# Mutating a minibinder against an ArnR1-like winged helix protein

The target was an ArnR1-like winged helix-turn-helix domain-containing protein from Bacillota.

Target sequence: MIKELYELGIITVKTPSGNPVKAYNIERTLCDILRKHNNVDIQIVSDAFKRYAKSSNKDIPRLSEYAKKLRVEKKLRAYLEVLL

Starting binder: DNSRVLRRPVRVDGRDYTLRVYYAPNRPHAAFTLLKDANGRAVDAAFFSDPGPDALTAKIGTFTAELYRDDDDPDVWYLDLYADGRRVARARLN

Here is the predicted structure of the unmutated complex.
């Protein structure tokens, strides 16, 4: 895994106690759950995309860019066709 | 947030469609497009790609969509929609 892909979508968030930690943003997480080797249950994947499609903070261009870089475009397109 | 949605009605052969383009002005190559029929159902979806950094295409239904940068203002992009080689719609994305 090249460094650029490893760091794609990393943000800093705070724990409940206020400590900074790094995490992937939602668009990176959505692409990761589509990747074959992560083996995420299909119902969990579908529910995540349904919630995302309804959110007011979705960023479809960012999601699409990440999907291209992570090579999950075809799977992403299938969910977006139904949910958007 | 820079994400935007263009919605454009189009009509070909007596049928009504809506083209949606999800785009960010600072990342136009990341655009995603849907073609919806008159009942609001998606009939196709596509990402934009090739031939280069200032012009991108997508095959969407029977249309070809082109995103391209304005000659004079590098922050302005246009979408052209073609049916059978003929431009049937044009929209500015900014």
């Amino acid at each position: 895994m090249i460094k650029e892909l490893y760091e794609l979508g990393i943000i800093t968030v705070k724990t409940p106690s206020g400590n900074p930690v790094k995490a992937y943003n939602i668009e990176r997480t959505l692409c990761d759950i589509l990747r074959k080797h992560n083996n995420v249950d299909i119902q969990i994947v579908s529910d995540a995309f349904k919630r995302y499609a309804k959110s007011s903070n979705k960023d479809i261009p960012r999601l699409s860019e990440y999907a291209k870089k992570l090579r999950v475009e075809k799977k992403l397109r299938a969910y977006l066709e139904v949910l958007l | 947030d820079n994400s935007r949605v263009l919605r454009r009605p189009v009509r070909v052969d007596g049928r009504d469609y809506t083209l949606r383009v999800y785009y960010a002005p600072n990342r136009p190559h990341a655009a995603f497009t849907l073609l919806k029929d008159a009942n609001g159902r998606a009939v196709d979806a596509a990402f934009f790609s090739d031939p280069g950094p200032d012009a991108l295409t997508a095959k969407i239904g029977t249309f070809t969509a082109e995103l391209y940068r304005d000659d004079d203002d590098p922050d302005v992009w246009y979408l052209d929609l073609y049916a059978d080689g003929r431009r049937v719609a044009r929209a500015r994305l900014n």

All structures and binding outcomes here came from computational prediction, not from measurement.

## Round 1: p.Phe32Met

Predicted affinity for the p.Phe32Met variant went down sharply. On the binder's third strand, Phe32 had rested against the target's Ile60 and Leu80; with methionine, the complex could not be modelled reliably. A flexible chain probably filled this hydrophobic site less well than a rigid ring. The starting design remained the incumbent.

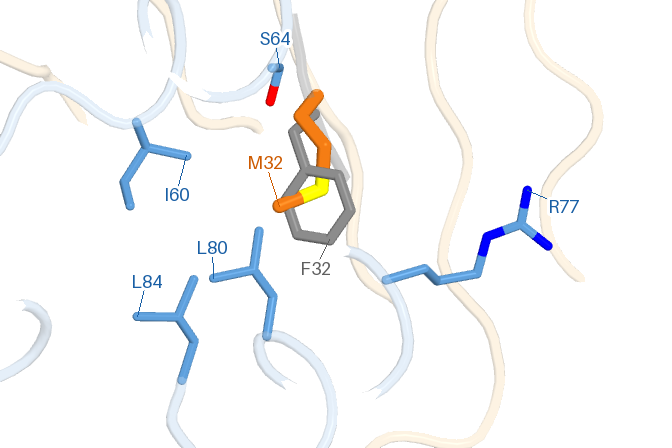
Binder mutation p.Phe32Met near target Ile60 and Leu80, with the old side chain gray, the new one orange and target residues blue. These views use one predicted model apiece and draw its polar contacts as dashes; a bond that most other predictions lack is treated as absent in the text.

## Round 2: p.Ala45Ser

The p.Ala45Ser variant gained predicted affinity. Ala45, on the fourth strand, had simply leaned against the target's Arg77 and Glu81. Serine hydrogen-bonded to both and added a backbone bond to Arg77, suggesting that a small hydroxyl suited this charged pair. This variant became the incumbent.

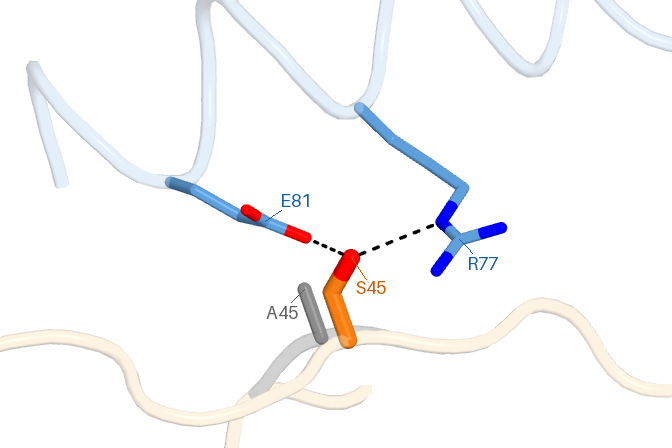
Binder mutation p.Ala45Ser beside target Arg77 and Glu81.

## Round 3: p.Phe47Asp

The p.Phe47Asp mutation had no appreciable effect on predicted binding. Further along the fourth strand, Phe47 had covered the target's Ser64, Lys68, Glu73, Leu76 and Arg77. Aspartate exchanged all that for a salt bridge to Arg77, which may have compensated, while several neighboring contacts rearranged. The incumbent kept phenylalanine.

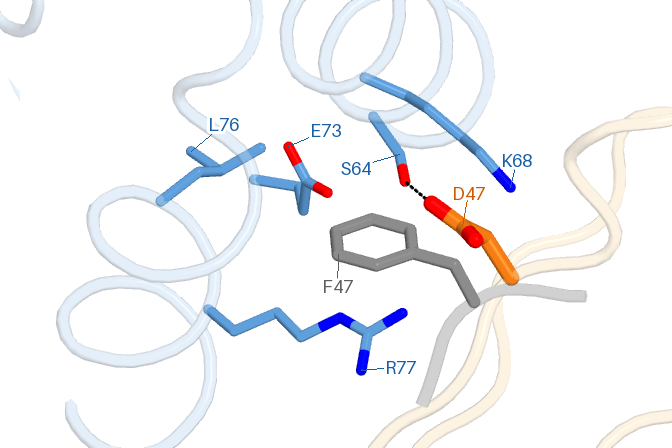
Binder mutation p.Phe47Asp among target Ser64, Lys68, Glu73, Leu76 and Arg77.

## Round 4: p.Lys36Arg

Predicted affinity for p.Lys36Arg stayed about the same. The third-strand lysine had donated a hydrogen bond to the backbone of target Leu84, and arginine also reached that of Glu81. Either long, basic donor apparently served, and the mutation was not adopted.

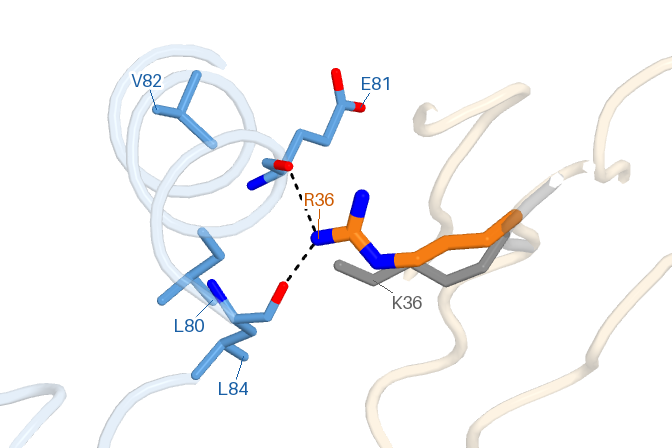
Binder mutation p.Lys36Arg near target Glu81 and Leu84.

## Round 5: p.Arg27Trp

The p.Arg27Trp variant lost a great deal of predicted affinity. From a binder loop, Arg27 had formed a salt bridge with target Asp59, despite lying near the target's positive Arg62. Tryptophan made no lasting contact and the binder shifted, so the charge pair may have helped hold it in place. Arginine stayed.

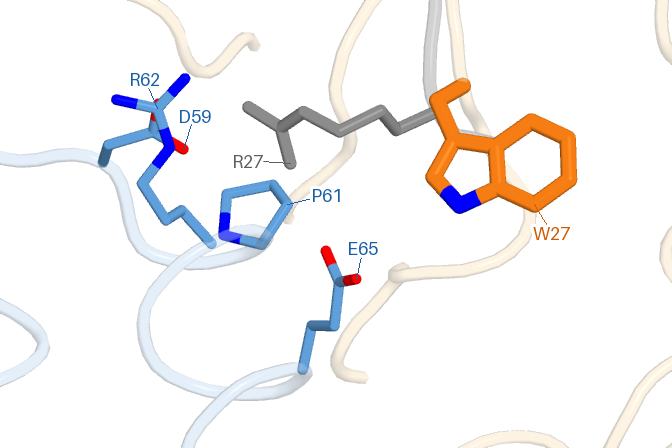
Binder mutation p.Arg27Trp near target Asp59, Arg62 and Glu65.

## Round 6: p.Tyr22Leu and p.Arg27His

Together, p.Tyr22Leu and p.Arg27His were predicted to be strongly unfavorable. Tyr22, on the second strand, had lain against target Ile60 and Leu84, while Arg27 had paired with target Asp59. Leucine has less reach and histidine is mostly uncharged, so either could explain why no dependable binding mode emerged. Both were discarded.

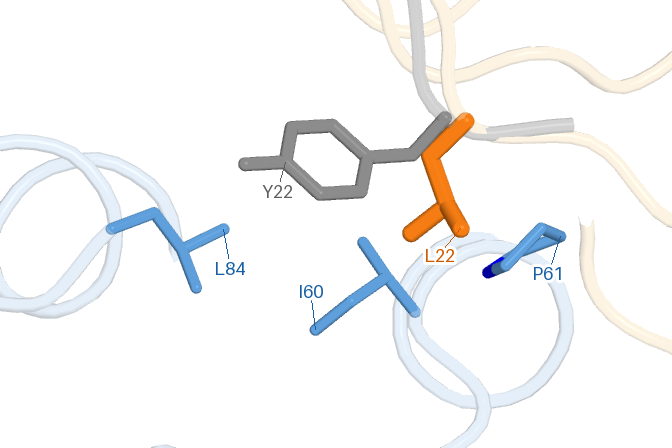
Binder mutation p.Tyr22Leu near target Ile60, Pro61 and Leu84, with the variant overlaid on the earlier design's pose.

## Round 7: p.Phe32Ser and p.Phe47Lys

Predicted affinity for the variant with p.Phe32Ser and p.Phe47Lys fell steeply, and its placement became uncertain. Serine stripped the ring from target Ile60 and Leu80, while lysine replaced the other ring with a positive charge near target Lys68 and Arg77. Round 1 made position 32 a suspect, but the effects could not be separated. The incumbent stood.

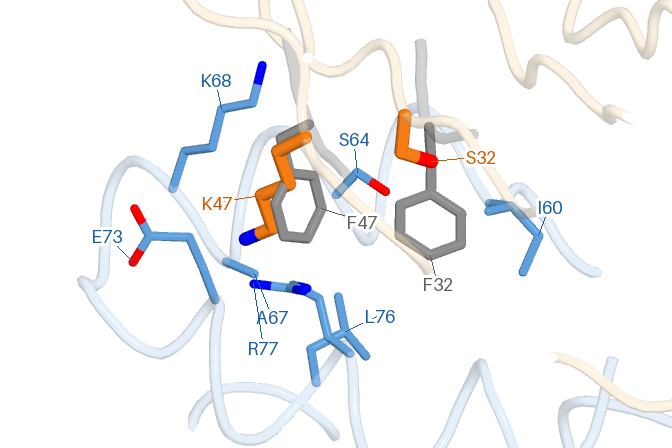
Binder mutations p.Phe32Ser and p.Phe47Lys near target Ile60, Ser64, Lys68 and Arg77, with the variant overlaid on the earlier design's pose.

## Round 8: p.Tyr23Met and p.Phe48Tyr

The variant carrying p.Tyr23Met and p.Phe48Tyr lost much of its predicted affinity. Second-strand position 23 only grazed target Pro61, before and after. In a binder loop, Phe48 had made a backbone hydrogen bond to target Lys68, which tyrosine did not keep. Either mutation might have disturbed the local backbone, and neither was retained.

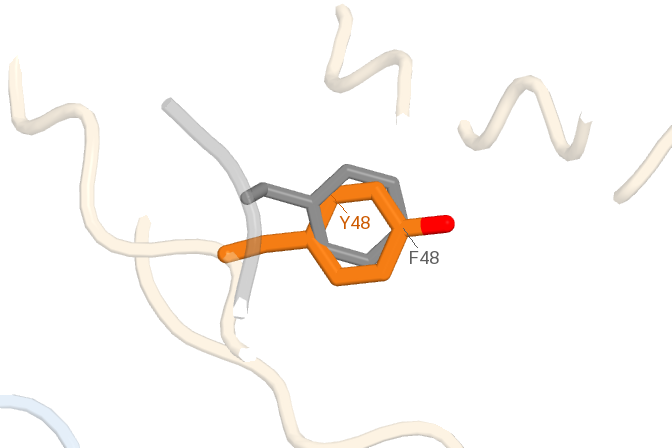
Binder mutation p.Phe48Tyr, with no target residue near enough to draw.

## Round 9: p.Tyr22Leu and p.Ser45Ala

Combining p.Tyr22Leu with p.Ser45Ala was highly unfavorable in the prediction. No credible complex remained to show Tyr22's former contacts with target Ile60 and Leu84, or Ser45's bonds to target Arg77 and Glu81. Since this variant was simply the starting design plus Leu22, losing the tyrosine was the likelier cause of the uncertain placement. The incumbent was unchanged.

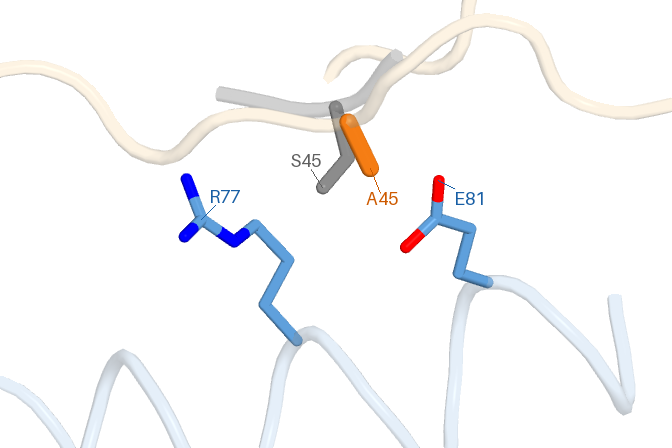
Binder mutation p.Ser45Ala beside target Arg77 and Glu81.

## Round 10: p.Ser45Asn

Predicted affinity for p.Ser45Asn went down markedly. Asparagine preserved the hydrogen bonds to target Arg77 but let go of Glu81. Binder Leu34 also lost touch with Glu81, as did binder Phe47 with target Leu76. The larger amide probably crowded a spot that fitted alanine or serine, so Ser45 stayed.

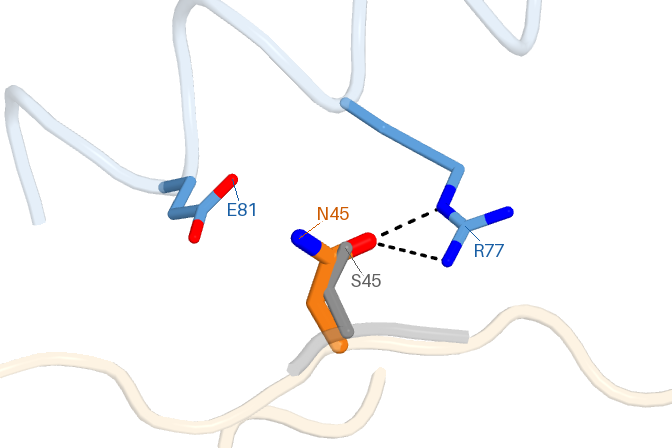
Binder mutation p.Ser45Asn beside target Arg77 and Glu81.

## Round 11: p.His29Ser and p.Thr57Val

The variant with p.His29Ser and p.Thr57Val roughly kept its predicted affinity. Loop residue His29 had only brushed target Glu65 and Lys68, whereas serine made a backbone hydrogen bond to Lys68, which needs no particular side chain. Position 57, on the binder's sixth strand, made no stable contact either way. Neither mutation was carried forward.

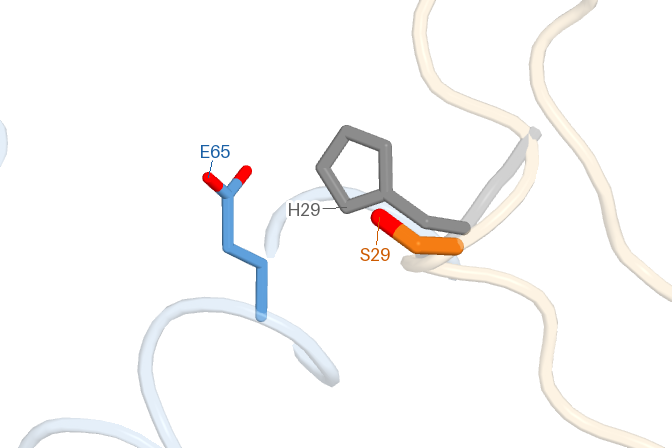
Binder mutation p.His29Ser near target Glu65.

## Round 12: p.Arg20Tyr and p.Phe47Tyr

The pairing of p.Arg20Tyr and p.Phe47Tyr was very unfavorable for modelled binding. Second-strand position 20 lost its faint contact with target Leu84. Tyr47 still met target Ser64, Glu73 and Arg77 but no longer Lys68 or Leu76, and binder Phe48 lost its backbone bond to Lys68. The added hydroxyl may have displaced the ring, though the blame could not be assigned. Both were dropped.

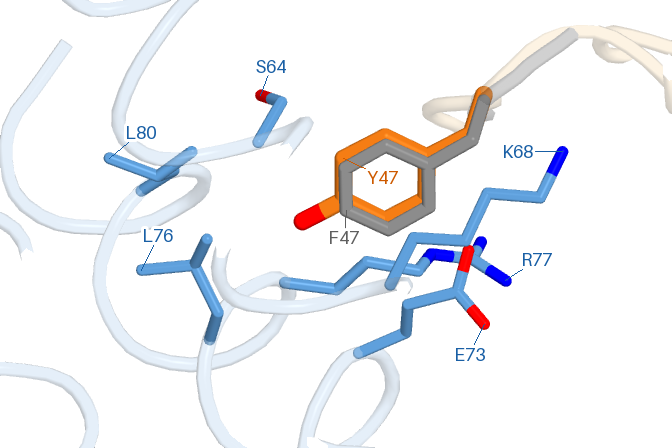
Binder mutation p.Phe47Tyr among target Ser64, Lys68, Glu73, Leu76 and Arg77.

## Round 13: p.His29Gly and p.Pro51Glu

Predicted affinity went up with p.His29Gly and p.Pro51Glu. Glycine gave up histidine's glancing contacts with target Glu65 and Lys68, and position 51, on the fifth strand, had no persistent contact as either residue. The contacts therefore did not explain the gain. Both mutations entered the incumbent.

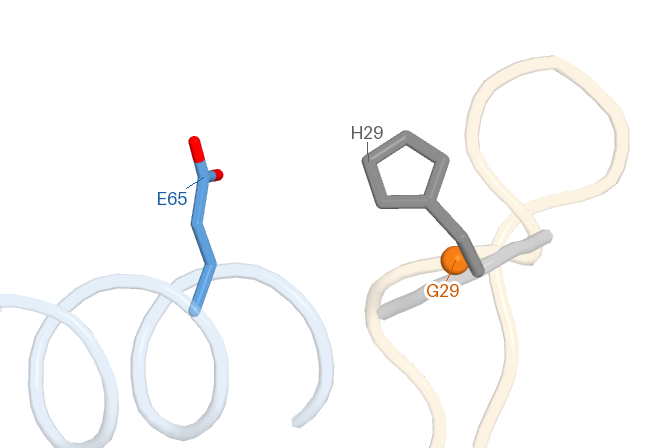
Binder mutation p.His29Gly near target Glu65.

## Round 14: p.Ala24Gln and p.Ala42Gly

The variant with p.Ala24Gln and p.Ala42Gly suffered a large loss of predicted affinity. These loop alanines had sat against target Pro61 and Glu81, respectively. Glutamine still met Pro61, but glycine scarcely reached Glu81. New hydrogen bonds, from binder Ser3 to target Asp59 and binder Asp44 to Glu81, did not rescue the pair. Added bulk or a looser loop might have been responsible, and both alanines stayed.

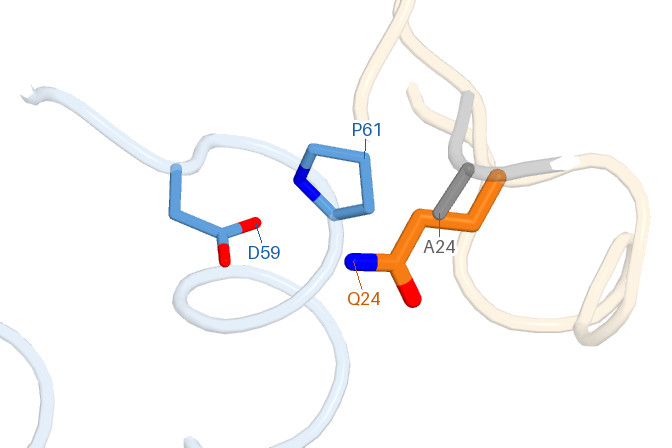
Binder mutation p.Ala24Gln near target Asp59 and Pro61.

## Round 15: p.Ala31Met

The p.Ala31Met mutation was predicted to be unfavorable. Neither residue at this loop position engaged the target consistently, and binder Ser3 and Phe32 actually gained contacts, with target Pro61 and Leu84 respectively. Nothing at the interface accounted for the decline. Alanine was kept.

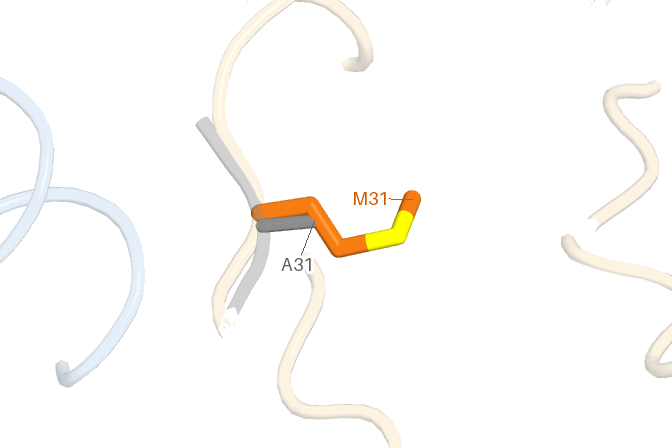
Binder mutation p.Ala31Met, with no target residue within drawing range.

## Round 16: p.Phe47Trp

Predicted affinity for p.Phe47Trp was essentially unchanged. Like the incumbent's phenylalanine, tryptophan lay against target Ser64, Glu73 and Arg77. It traded Leu76 for Lys68 and hydrogen-bonded to Ser64. As with aspartate, a polar interaction seemed to offset lost packing, and Phe47 remained.

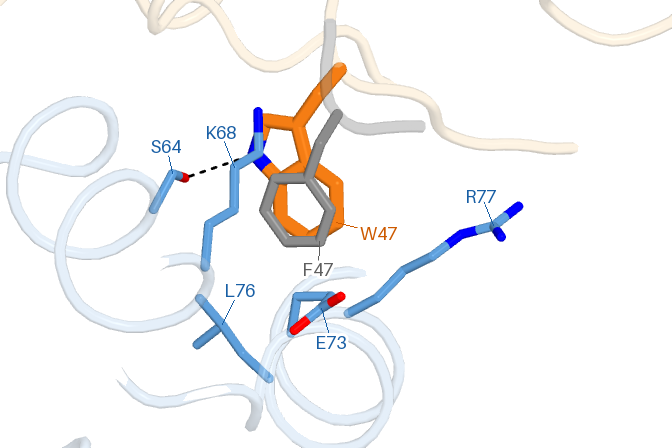
Binder mutation p.Phe47Trp among target Ser64, Lys68, Glu73, Leu76 and Arg77.

## Round 17: p.Asp1Asn and p.Asp71Arg

The variant with p.Asp1Asn and p.Asp71Arg gained predicted affinity. The binder's N-terminal aspartate had merely skimmed target Ser56 and Lys58. Asparagine hydrogen-bonded to the backbone of target Asn57 and Lys58 and settled against Asp59, where a neutral amide plausibly fitted better than an acid. Binder Ser3 gained contact with target Pro61, while binder Arg20 lost a bond to the backbone of target Leu84.

Loop position 71 made no lasting contact, though its charge reversal could have contributed. Both mutations joined the incumbent.

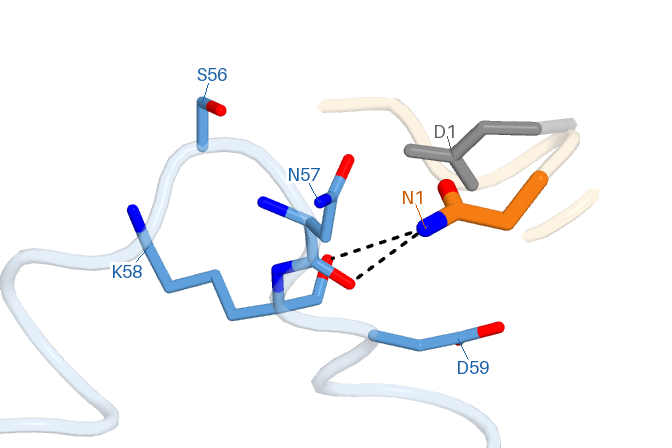
Binder mutation p.Asp1Asn beside target Ser56, Asn57, Lys58 and Asp59.

## Round 18: p.Arg20Lys and p.Leu34Val

Together, p.Arg20Lys and p.Leu34Val had little effect on predicted binding. Lysine turned arginine's marginal contact into a hydrogen bond with the backbone of target Leu84. On the third strand, the shorter valine largely withdrew from target Glu81 and Leu84, while binder Phe32 gained contact with Leu84. Gains and losses may have cancelled, and the incumbent stood.

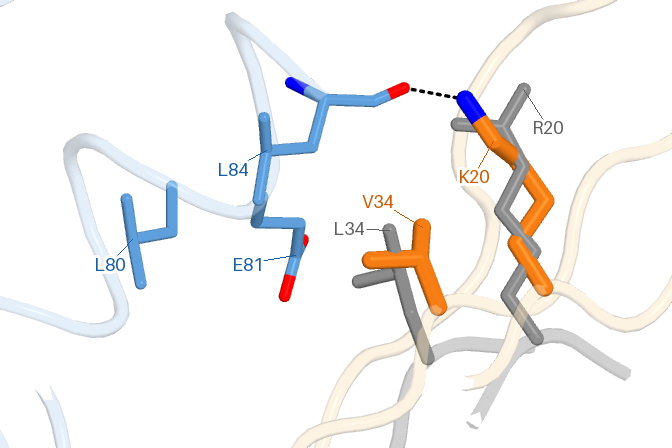
Binder mutations p.Arg20Lys and p.Leu34Val near target Leu80, Glu81 and Leu84.

## Round 19: p.Ser3Glu and p.Arg20Asp

Predicted affinity went down with p.Ser3Glu and p.Arg20Asp. In the N-terminal loop, Ser3 had touched target Asp59 and Pro61. Glutamate added a salt bridge to target Lys58 and a bond to the backbone of Ile60. However, binder Asn1 lost its bond to target Asn57, and Asp20 no longer reached target Leu84. Those losses, or the added negative charge, may have outweighed the new contacts. Neither mutation was kept.

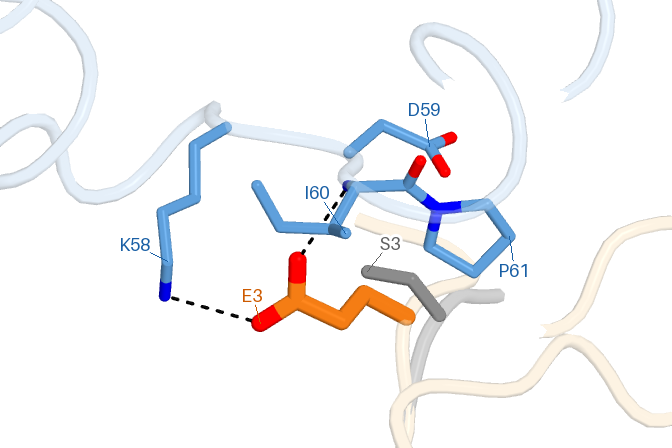
Binder mutation p.Ser3Glu beside target Lys58, Asp59, Ile60 and Pro61.

## The final design

The best design was the incumbent from round 17, carrying p.Asp1Asn, p.His29Gly, p.Ala45Ser, p.Pro51Glu and p.Asp71Arg. It was predicted to bind far better than the starting design, with a confidently modelled interface.

Final binder: NNSRVLRRPVRVDGRDYTLRVYYAPNRPGAAFTLLKDANGRAVDSAFFSDEGPDALTAKIGTFTAELYRDRDDPDVWYLDLYADGRRVARARLN

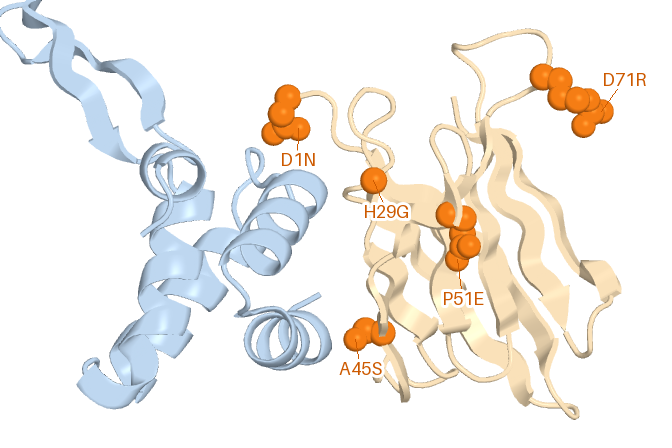
The final complex, with the target pale blue, the binder pale orange and side chains that differ from the start as orange spheres.

## What this target wants

The predictions favored aromatic rings at binder positions 22 and 32, covering the target's hydrophobic Ile60, Leu80 and Leu84. At binder position 45 they favored serine, small enough to fit and able to bond with both target Arg77 and Glu81. Binder position 47 was more permissive, accepting phenylalanine, tryptophan or aspartate.

Around this core, the models preferred arginine at binder position 27, which finally paired with target Glu65, and accepted lysine or arginine at 36, facing the backbone of target Leu84. Binder Asn1 suited the target's loop from Asn57 to Asp59, although it was only tested with Arg71. The final model also held target Lys68 through the backbones of binder Gly29 and Phe48, and target Arg77 through a salt bridge from binder Asp44.

The predictions argued against replacing the rings at binder positions 22 and 32 with nonaromatic residues, or introducing tryptophan at 27, methionine at 31 or asparagine at 45. Extra contacts alone did not reliably improve predicted binding.